# Reading a nanobody interface with an EFTu-like domain

A lone tyrosine, the only one in the target's sequence, lies in a site built from strands, short loops and several acidic side chains. The target is a translation elongation factor EFTu-like domain-containing protein, possibly just one domain of it, and the binder is a nanobody. All structures and outcomes here are computed predictions, untested by experiment.

Target sequence: MVEEKIGIVEHFFTNVSVAAIKITDGELKVGDTVHFVGATTDFKQKIDSMEINRVPVQSVKPGDDVGIKVKERVREHDVVYKVPEE

Starting nanobody: QVQLVESGGGLVQAGGSLRLSCAASGFGDSIGYMRWYRQAPGKEREWVAAIVWESGGTYYADSVKGRFTISRDNAKNTVYLQMNSLKPEDTAVYYCNVISIKNGRLLGSYWGQGTQVTVSA

A model of the two together, with the target as the first chain:
């Protein structure tokens, strides 16, 4: 099944393992699964929490800058895809 | 419909060189990244090198930097891995990987069958 781009990694905060992601397309909600993909990056992760300006949110839309804790290192310019449920 | 065919593996003495090739077919214009991974017996598969298809930007794992060079032939949709100064620790099955992307969509991750590289002391 095809995965659609929803955002781009803008920064990785190493000390807390948080990716700063610019949402460019679609919608992303807590509970969705995303796929981080880049030259050196390839892993899927279910989203347990999201923050905008350190305030928890349940969903994000294009234009938002969201922080997400990630289980593996990501890099600037990695692309975030939404994994379809079924 | 899509296919990845690795070649160029073999047995070589330490300090020697090998050149791996991976020919990709059926992807049209949807190759986003081509990457090399390797897996030694009893170990997890590990990333070795990557090339961003459109830009030609290259990336290497620290363990191979300065010894291995990834390159491409866009006309043949083929990626190469030039492996120099080989060490016994480089012994592994080497896998080619394509990340297929078109129009902002991830179409899939595709793997070749692998080619054995064995480096004798």
């Amino acid at each position: 099944m095809v995965e659609e781009k929803i955002g781009i990694v803008e920064h990785f905060f190493t000390n807390v393992s948080v990716a700063a992601i610019k949402i460019t397309d679609g919608e992303l909600k807590v509970g969705d699964t995303v796929h981080f993909v880049g030259a050196t990056t390839d892993f899927k992760q279910k989203i347990d929490s999201m923050e905008i300006n350190r305030v928890p949110v349940q969903s994000v839309k294009p234009g938002d800058d969201v922080g997400i804790k990630v289980k593996e290192r990501v890099r600037e310019h990695d692309v975030v895809y939404k994994v379809p449920e079924e | 419909q899509v296919q990845l065919v690795e070649s160029g593996g073999g047995l070589v003495q330490a300090g020697g060189s090998l050149r791996l090739s991976c020919a990709a077919s059926g992807f049209g214009d949807s190759i986003g990244y081509m990457r090399w991974y390797r897996q030694a017996p009893g170990k997890e598969r590990e990333w070795v090198a990557a090339i961003v298809w459109e830009s030609g930007g290259t990336y290497y794992a620290d363990s191979v930097k300065g010894r291995f060079t990834i390159s491409r032939d866009n006309a043949k949709n083929t990626v190469y891995l030039q492996m120099n100064s080989l060490k016994p620790e480089d012994t592994a099955v080497y896998y080619c990987n394509v990340i297929s992307i078109k129009n902002g969509r991830l179409l899939g991750s595709y793997w070749g069958q692998g080619t054995q590289v064995t480096v004798s002391a």

Numbering runs sequentially along each chain, not by an antibody scheme. Initially, the binder's CDR1, CDR2 and framework Trp47 meet target residues Gly38 to Asp42, while CDR3 lies along target Val2 to Lys5 and reaches target His35 and Tyr81.

Every swap is in the binder. Each round starts from the best design so far, called the reference, and is compared with it.

## Round 1

Problem: May I ask whether p.Tyr33Lys is bad news for binding?

Solution: Yes, predicted binding is far worse. In CDR1, binder Tyr33 rests against target Gly38 and Ala39, whereas the lysine variant has no reliable pose. A flexible, charged chain is probably a poor substitute for a flat ring on this loop.

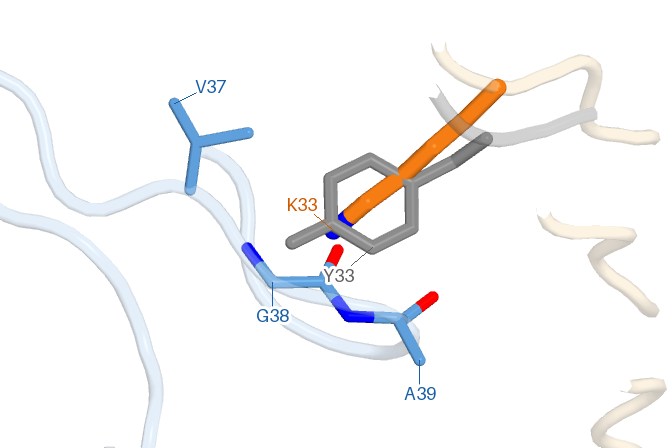
The swap p.Tyr33Lys near target Val37, Gly38 and Ala39, with the old side chain gray, the new one orange and target residues blue. In every panel, a dashed line is a polar contact in that particular model; the text follows the consensus of the predictions, so the two can differ.

## Round 2

Problem: Does p.Gly104Ala bring about stronger binding than the reference shows?

Solution: No, predicted binding roughly matches the reference, which keeps glycine. This CDR3 position retains its backbone hydrogen bond with target Lys5. Alanine adds some packing on that residue, without evident benefit.

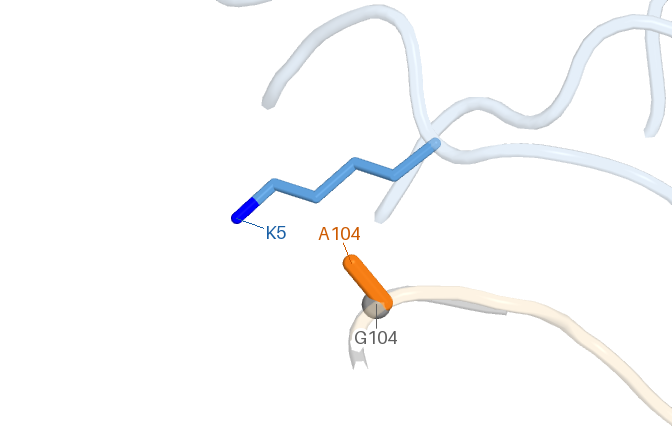
The swap p.Gly104Ala beside target Lys5.

## Round 3

Problem: How would you characterise the impact of p.Gly104Tyr/p.Leu106Val on the bound state?

Solution: The modelled bound state is greatly destabilised. In the reference, binder Gly104 and Leu106 form backbone hydrogen bonds with target Lys5 and Glu3 respectively, and the leucine lies against target Glu3, His35 and Tyr81. The variant cannot be placed confidently, and neither swap can be blamed alone.

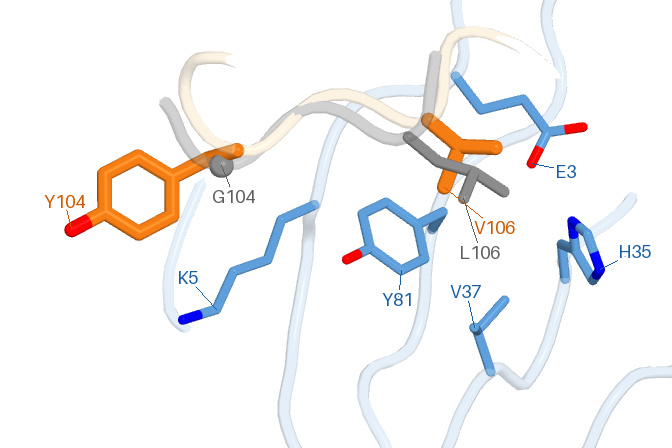
The swaps p.Gly104Tyr/p.Leu106Val with target Glu3, Lys5, His35 and Tyr81.

## Round 4

Problem: Which direction does binding move with p.Leu106Tyr?

Solution: Upward, in the prediction, and this becomes the reference. Binder Tyr106 keeps the backbone bond to target Glu3 and the packing on target Glu3, His35 and Tyr81, while also reaching target Val37. The larger ring plausibly covers this strand surface more fully.

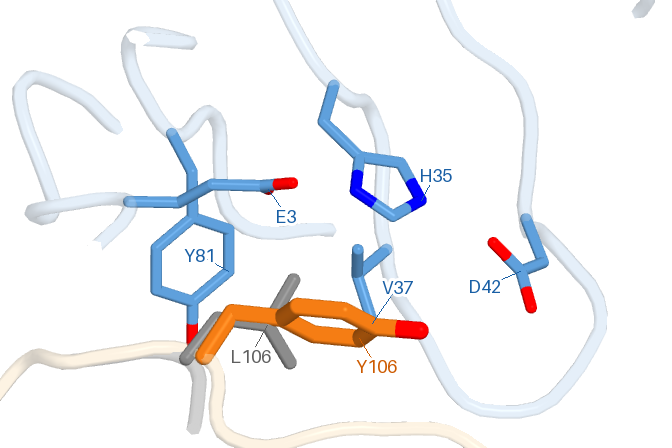
The swap p.Leu106Tyr among target Glu3, His35, Val37 and Tyr81.

## Round 5

Problem: How do you evaluate the effect of p.Ile99Glu/p.Arg105Lys on affinity?

Solution: Predicted affinity increases, and both CDR3 swaps are carried forward. Binder Lys105 keeps arginine's contact with target Val2 and salt bridge with target Glu4, and adds packing on the latter. Binder Ile99 only grazes target Val37 and Asp42, and its replacement puts a negative charge near that aspartate, normally a liability.

Elsewhere, binder Tyr33 gains contact with target Val37, and binder Leu107 with target Val2. The extra packing may outweigh the repulsion, but neither swap earns separate credit.

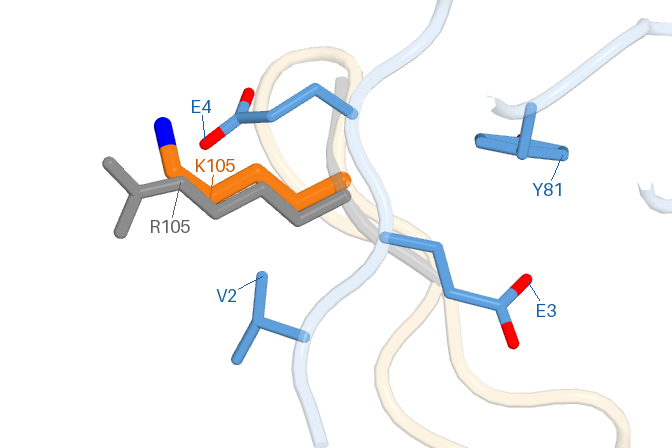
The swap p.Arg105Lys with target Val2, Glu3, Glu4 and Tyr81.

## Round 6

Problem: So if I introduce p.Tyr33Val, does binding go down?

Solution: Yes, predicted binding drops. Binder Tyr33 covers target Val37, Gly38 and Ala39, while valine merely brushes the last two and seems too short. A new contact between binder Glu99 and target Val37 does not make up the loss.

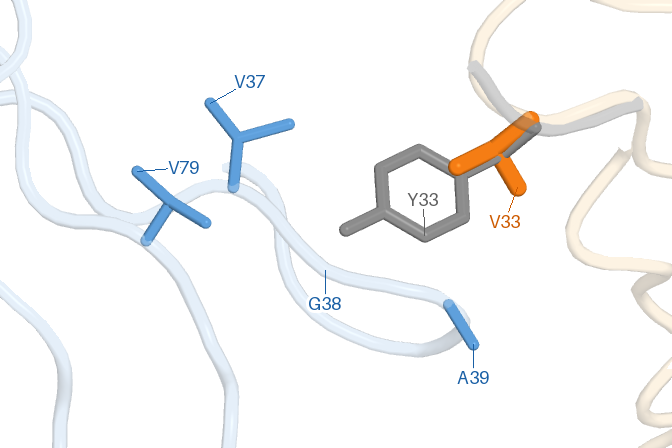
The swap p.Tyr33Val near target Val37, Gly38 and Ala39.

## Round 7

Problem: Might I ask whether p.Ile101Arg/p.Tyr106Phe is bad news for binding?

Solution: Yes, predicted binding is much weaker. Binder Phe106 keeps the tyrosine's contacts, and CDR3 position 101 stays peripheral, skimming target Val79 and Tyr81 instead of Val37 and Tyr81. Binder Lys105 and Leu107 lose their packing on target Glu4 and Val2 respectively, although binder Arg35 gains a salt bridge to target Asp42 and binder Glu99 meets target Val37. These mixed changes do not readily explain so large a loss, and neither swap is isolated.

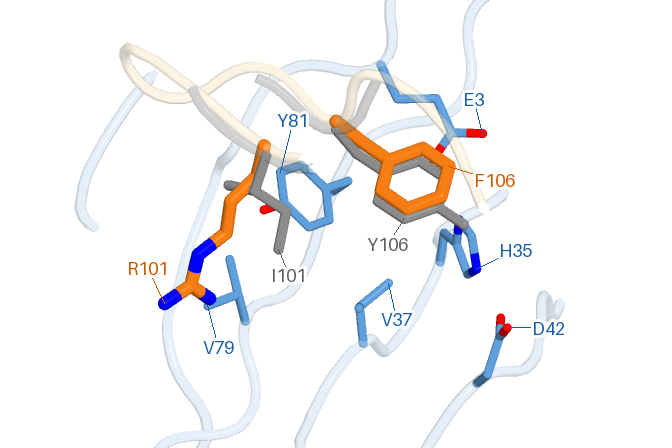
The swaps p.Ile101Arg/p.Tyr106Phe with target Glu3, His35, Val37, Val79 and Tyr81.

## Round 8

Problem: Does p.Tyr106Arg give stronger binding than the reference?

Solution: No, modelled binding weakens. Binder Arg106 keeps the backbone bond and adds a salt bridge to target Glu3, but loses contact with target His35 and Val37. Covering that surface appears more valuable than pairing charges, even with binder Arg35 also gaining a bridge to target Asp42.

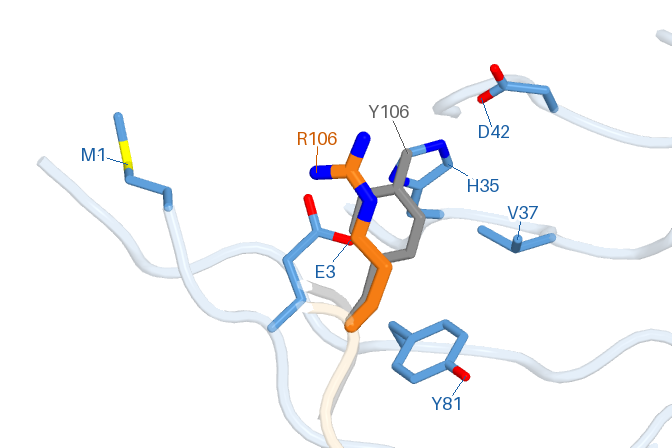
The swap p.Tyr106Arg among target Glu3, His35, Val37 and Tyr81.

## Round 9

Problem: What is the impact of p.Glu99Trp/p.Ser109Ile on the bound state?

Solution: The computed bound state is severely destabilised. In the reference, binder Glu99 sits near target Asp42, which Ser109 of CDR3 scarcely reaches. Two bulkier hydrophobic residues might crowd the interface or reshape the loop, but without a trustworthy pose the cause stays open.

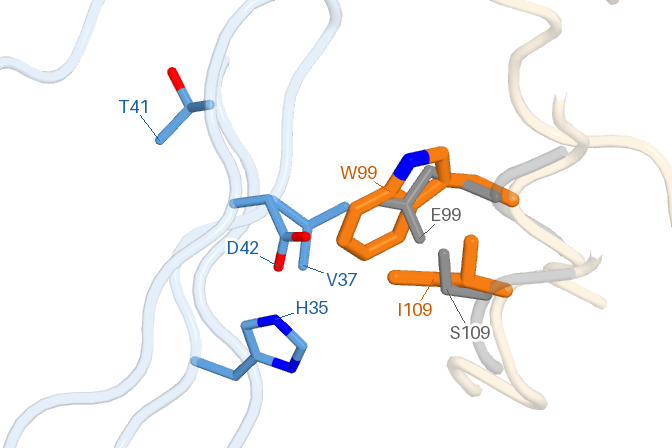
The swaps p.Glu99Trp/p.Ser109Ile near target His35, Val37, Thr41 and Asp42.

## Round 10

Problem: Which way does binding move with p.Tyr106Ile?

Solution: Steeply downward, as predicted by the modelling. Binder Tyr106 spans target Glu3, His35, Val37 and Tyr81, and the isoleucine variant finds no dependable placement. A shorter, beta-branched side chain probably cannot match the ring's reach.

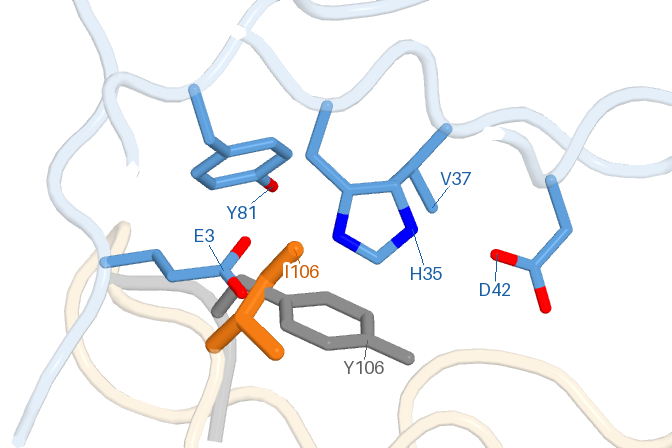
The swap p.Tyr106Ile with target Glu3, His35, Val37 and Tyr81.

## Round 11

Problem: What effect does p.Tyr33Phe have on affinity for the target?

Solution: Predicted affinity decreases. Binder Phe33 still lies on target Gly38 and Ala39 but no longer packs against target Val37. Only the hydroxyl is removed, so it may extend or position the ring, though no hydrogen bond is evident for it.

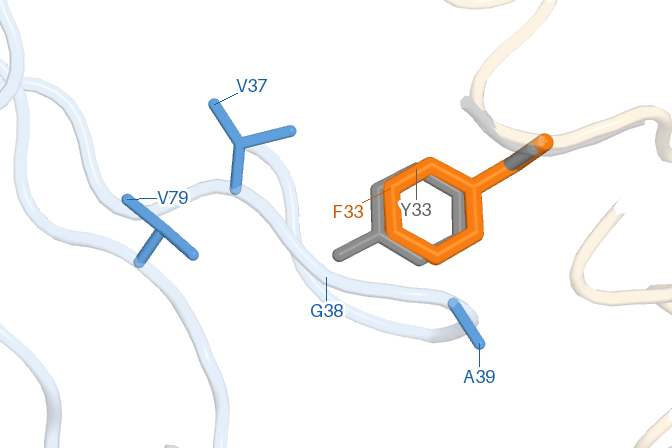
The swap p.Tyr33Phe beside target Val37, Gly38 and Ala39.

## Round 12

Problem: So if I introduce p.Ala50Val, does binding go down?

Solution: No, predicted binding goes up, and the swap joins the reference. In CDR2, binder Val50 actually touches target Ala39 less than alanine does, while binder Val52 now settles against it. Binder Arg35 loses its hydrogen bond to the backbone of target Thr41. The gain may come from a small reseating of the binder, since the new side chain's own contacts do not explain it.

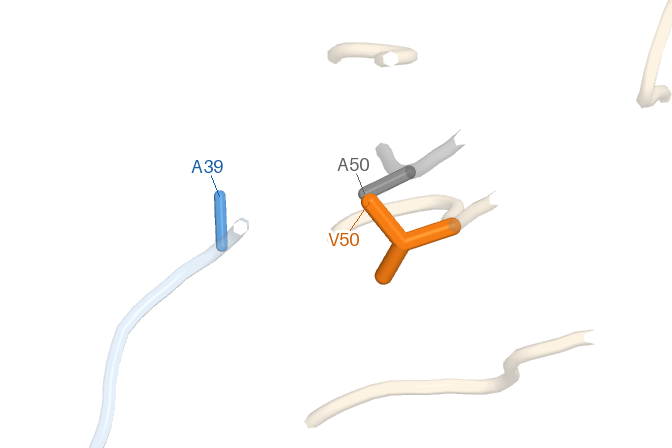
The swap p.Ala50Val beside target Ala39.

## Round 13

Problem: If you don't mind my asking, is p.Arg35Asp bad news for binding?

Solution: Yes, the prediction is very bad news. Binder Arg35, in CDR1, donates hydrogen bonds to the backbone of target Gly38 and Ala39, and the variant has no convincing pose. Aspartate is short and cannot donate those bonds, and its charge may also be unwelcome near target Asp42.

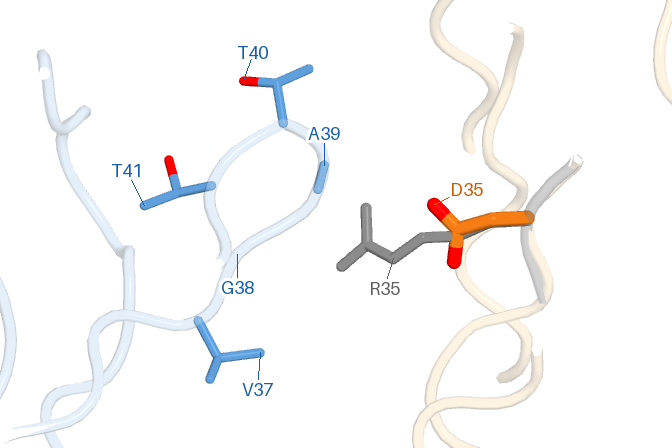
The swap p.Arg35Asp, laid onto the reference pose, with target Val37 to Thr41.

## Round 14

Problem: Does p.Lys105Gln bring about stronger binding than the reference shows?

Solution: No, computed binding is about equal, and lysine stays. Binder Gln105 preserves the packing on target Val2 and Glu4, with a hydrogen bond to the glutamate replacing the salt bridge. A positive charge therefore seems dispensable here.

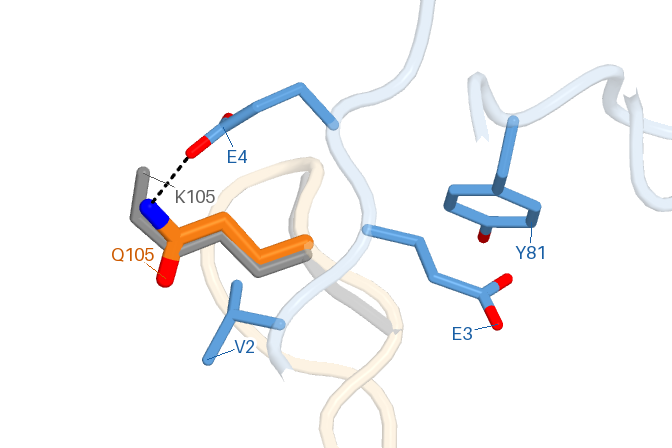
The swap p.Lys105Gln with target Val2, Glu3 and Glu4.

## Round 15

Problem: How would you characterise the impact of p.Arg35Asn on the bound state?

Solution: The predicted bound state is greatly destabilised, leaving no reliable pose. Asparagine can donate hydrogen bonds, but it lacks arginine's charge and probably its reach to target Gly38 and Ala39. Since it is neutral, repulsion alone is unlikely to explain the losses at this position.

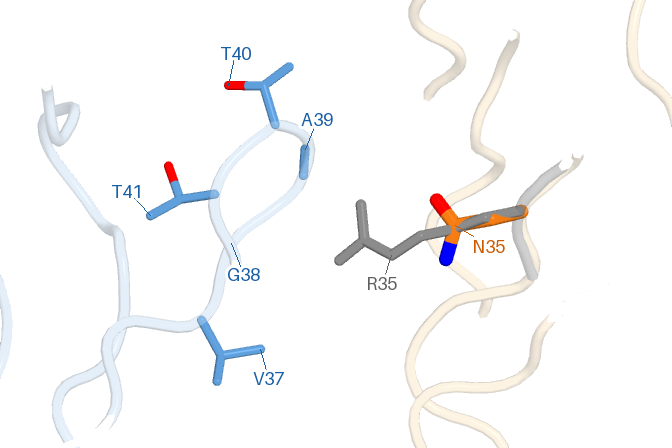
The swap p.Arg35Asn near target Val37 to Thr41.

## Round 16

Problem: In which direction does p.Tyr33Phe/p.Arg35Tyr move binding?

Solution: Far downward, in the prediction. Both swaps alter binder residues that hold target Gly38 and Ala39, one by packing and one by hydrogen bonds, and the variant's placement is uncertain. The phenylalanine is already unfavourable alone, so this pair cannot show what the second swap does by itself.

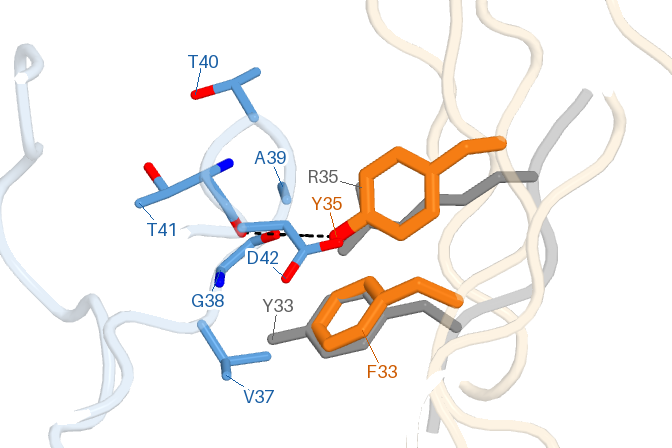
The swaps p.Tyr33Phe/p.Arg35Tyr with target Val37 to Asp42.

## Round 17

Problem: How do you evaluate the effect of p.Arg35Tyr alone on affinity?

Solution: Predicted affinity decreases sharply. Even with binder Tyr33 intact, no credible pose emerges. Size is apparently not enough, as a rigid, neutral ring is unlikely to reproduce arginine's bonds to the backbone of target Gly38 and Ala39.

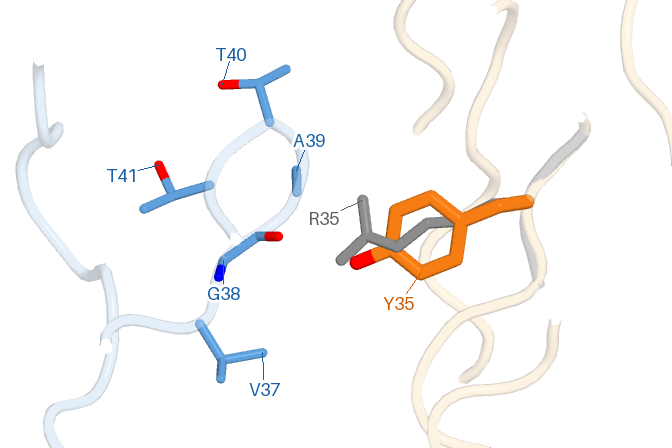
The swap p.Arg35Tyr, laid onto the reference pose, with target Val37 to Thr41.

## Round 18

Problem: So if I introduce p.Gly104Asp/p.Lys105Arg, does binding go down?

Solution: No, predicted binding holds about steady, and the reference is unchanged. Binder Asp104 keeps the backbone bond to target Lys5 and adds packing there, without a salt bridge. Binder Arg105, like lysine, contacts target Val2 and bridges to target Glu4. The pair seems simply to preserve the existing arrangement.

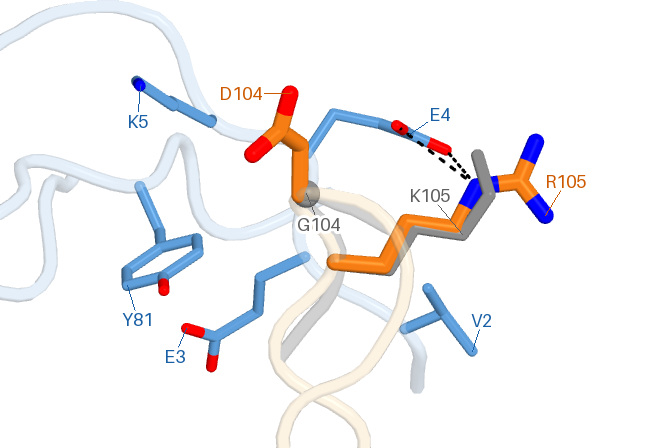
The swaps p.Gly104Asp/p.Lys105Arg along target Val2 to Lys5.

## Round 19

Problem: May I ask whether p.Tyr106Ile is bad news now that the binder carries Val50?

Solution: Yes, predicted binding is worse, though the fall is smaller than in round 10. Binder Ile106 keeps the backbone bond and touches target Glu3, His35 and Tyr81, but misses target Val37, again suggesting that reach matters. Binder Leu107 also loses target Val2, and binder Arg35 trades its bond to target Ala39 for packing and a salt bridge with target Asp42.

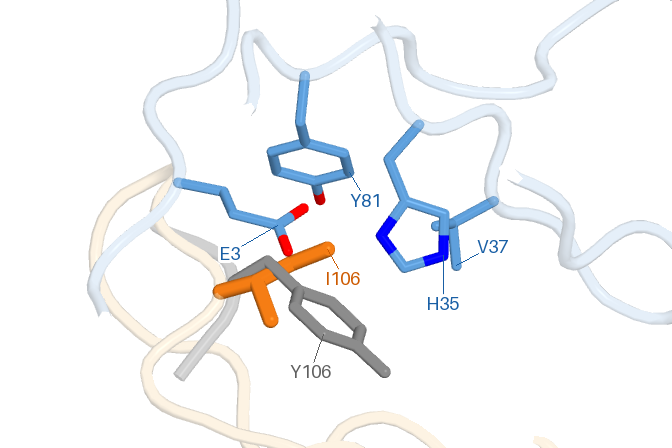
The swap p.Tyr106Ile among target Glu3, His35, Val37 and Tyr81.

## What this target wants

The best design carries p.Ala50Val/p.Ile99Glu/p.Arg105Lys/p.Leu106Tyr. It is predicted to bind far better than the start, with a confidently modelled interface.

Final nanobody: QVQLVESGGGLVQAGGSLRLSCAASGFGDSIGYMRWYRQAPGKEREWVAVIVWESGGTYYADSVKGRFTISRDNAKNTVYLQMNSLKPEDTAVYYCNVESIKNGKYLGSYWGQGTQVTVSA

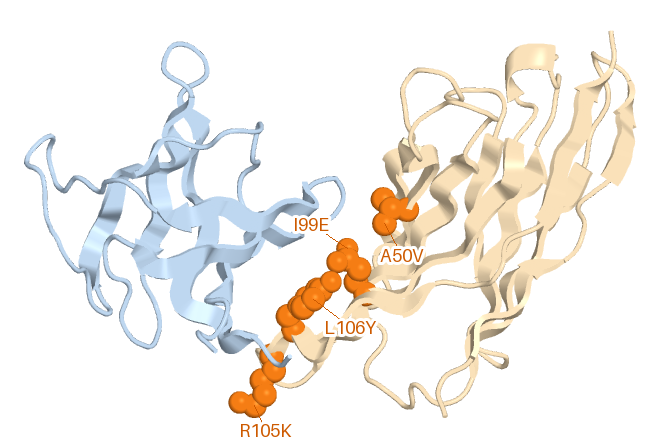
The whole final complex, with the target pale blue, the binder pale orange and side chains that differ from the start as orange spheres.

The predictions favour three anchors on the binder. Arg35 offers a long, positive hydrogen-bond donor to the backbone of target Gly38 and Ala39. Tyr33, hydroxyl included, covers the same loop and target Val37. Tyr106 pairs its backbone with target Glu3 and spreads its ring over target His35, Val37 and Tyr81.

Around them, binder Trp47, Val52 and Tyr59 cradle target Ala39 and Thr40, and binder Leu107 meets target Val2, though none of these four is varied. Valine is favoured over alanine at binder position 50. Binder position 104 tolerates small residues that keep its backbone bond, and 105 suits a long polar side chain that reaches target Glu4. Binder Glu99 is supported only as part of a pair with Lys105.

The predictions argue against replacing the anchors, against combining bulky hydrophobic residues at binder positions 99 and 109, and against the pairing of binder Arg101 with Phe106. They also discourage giving up ring packing for a salt bridge, even on this acidic site.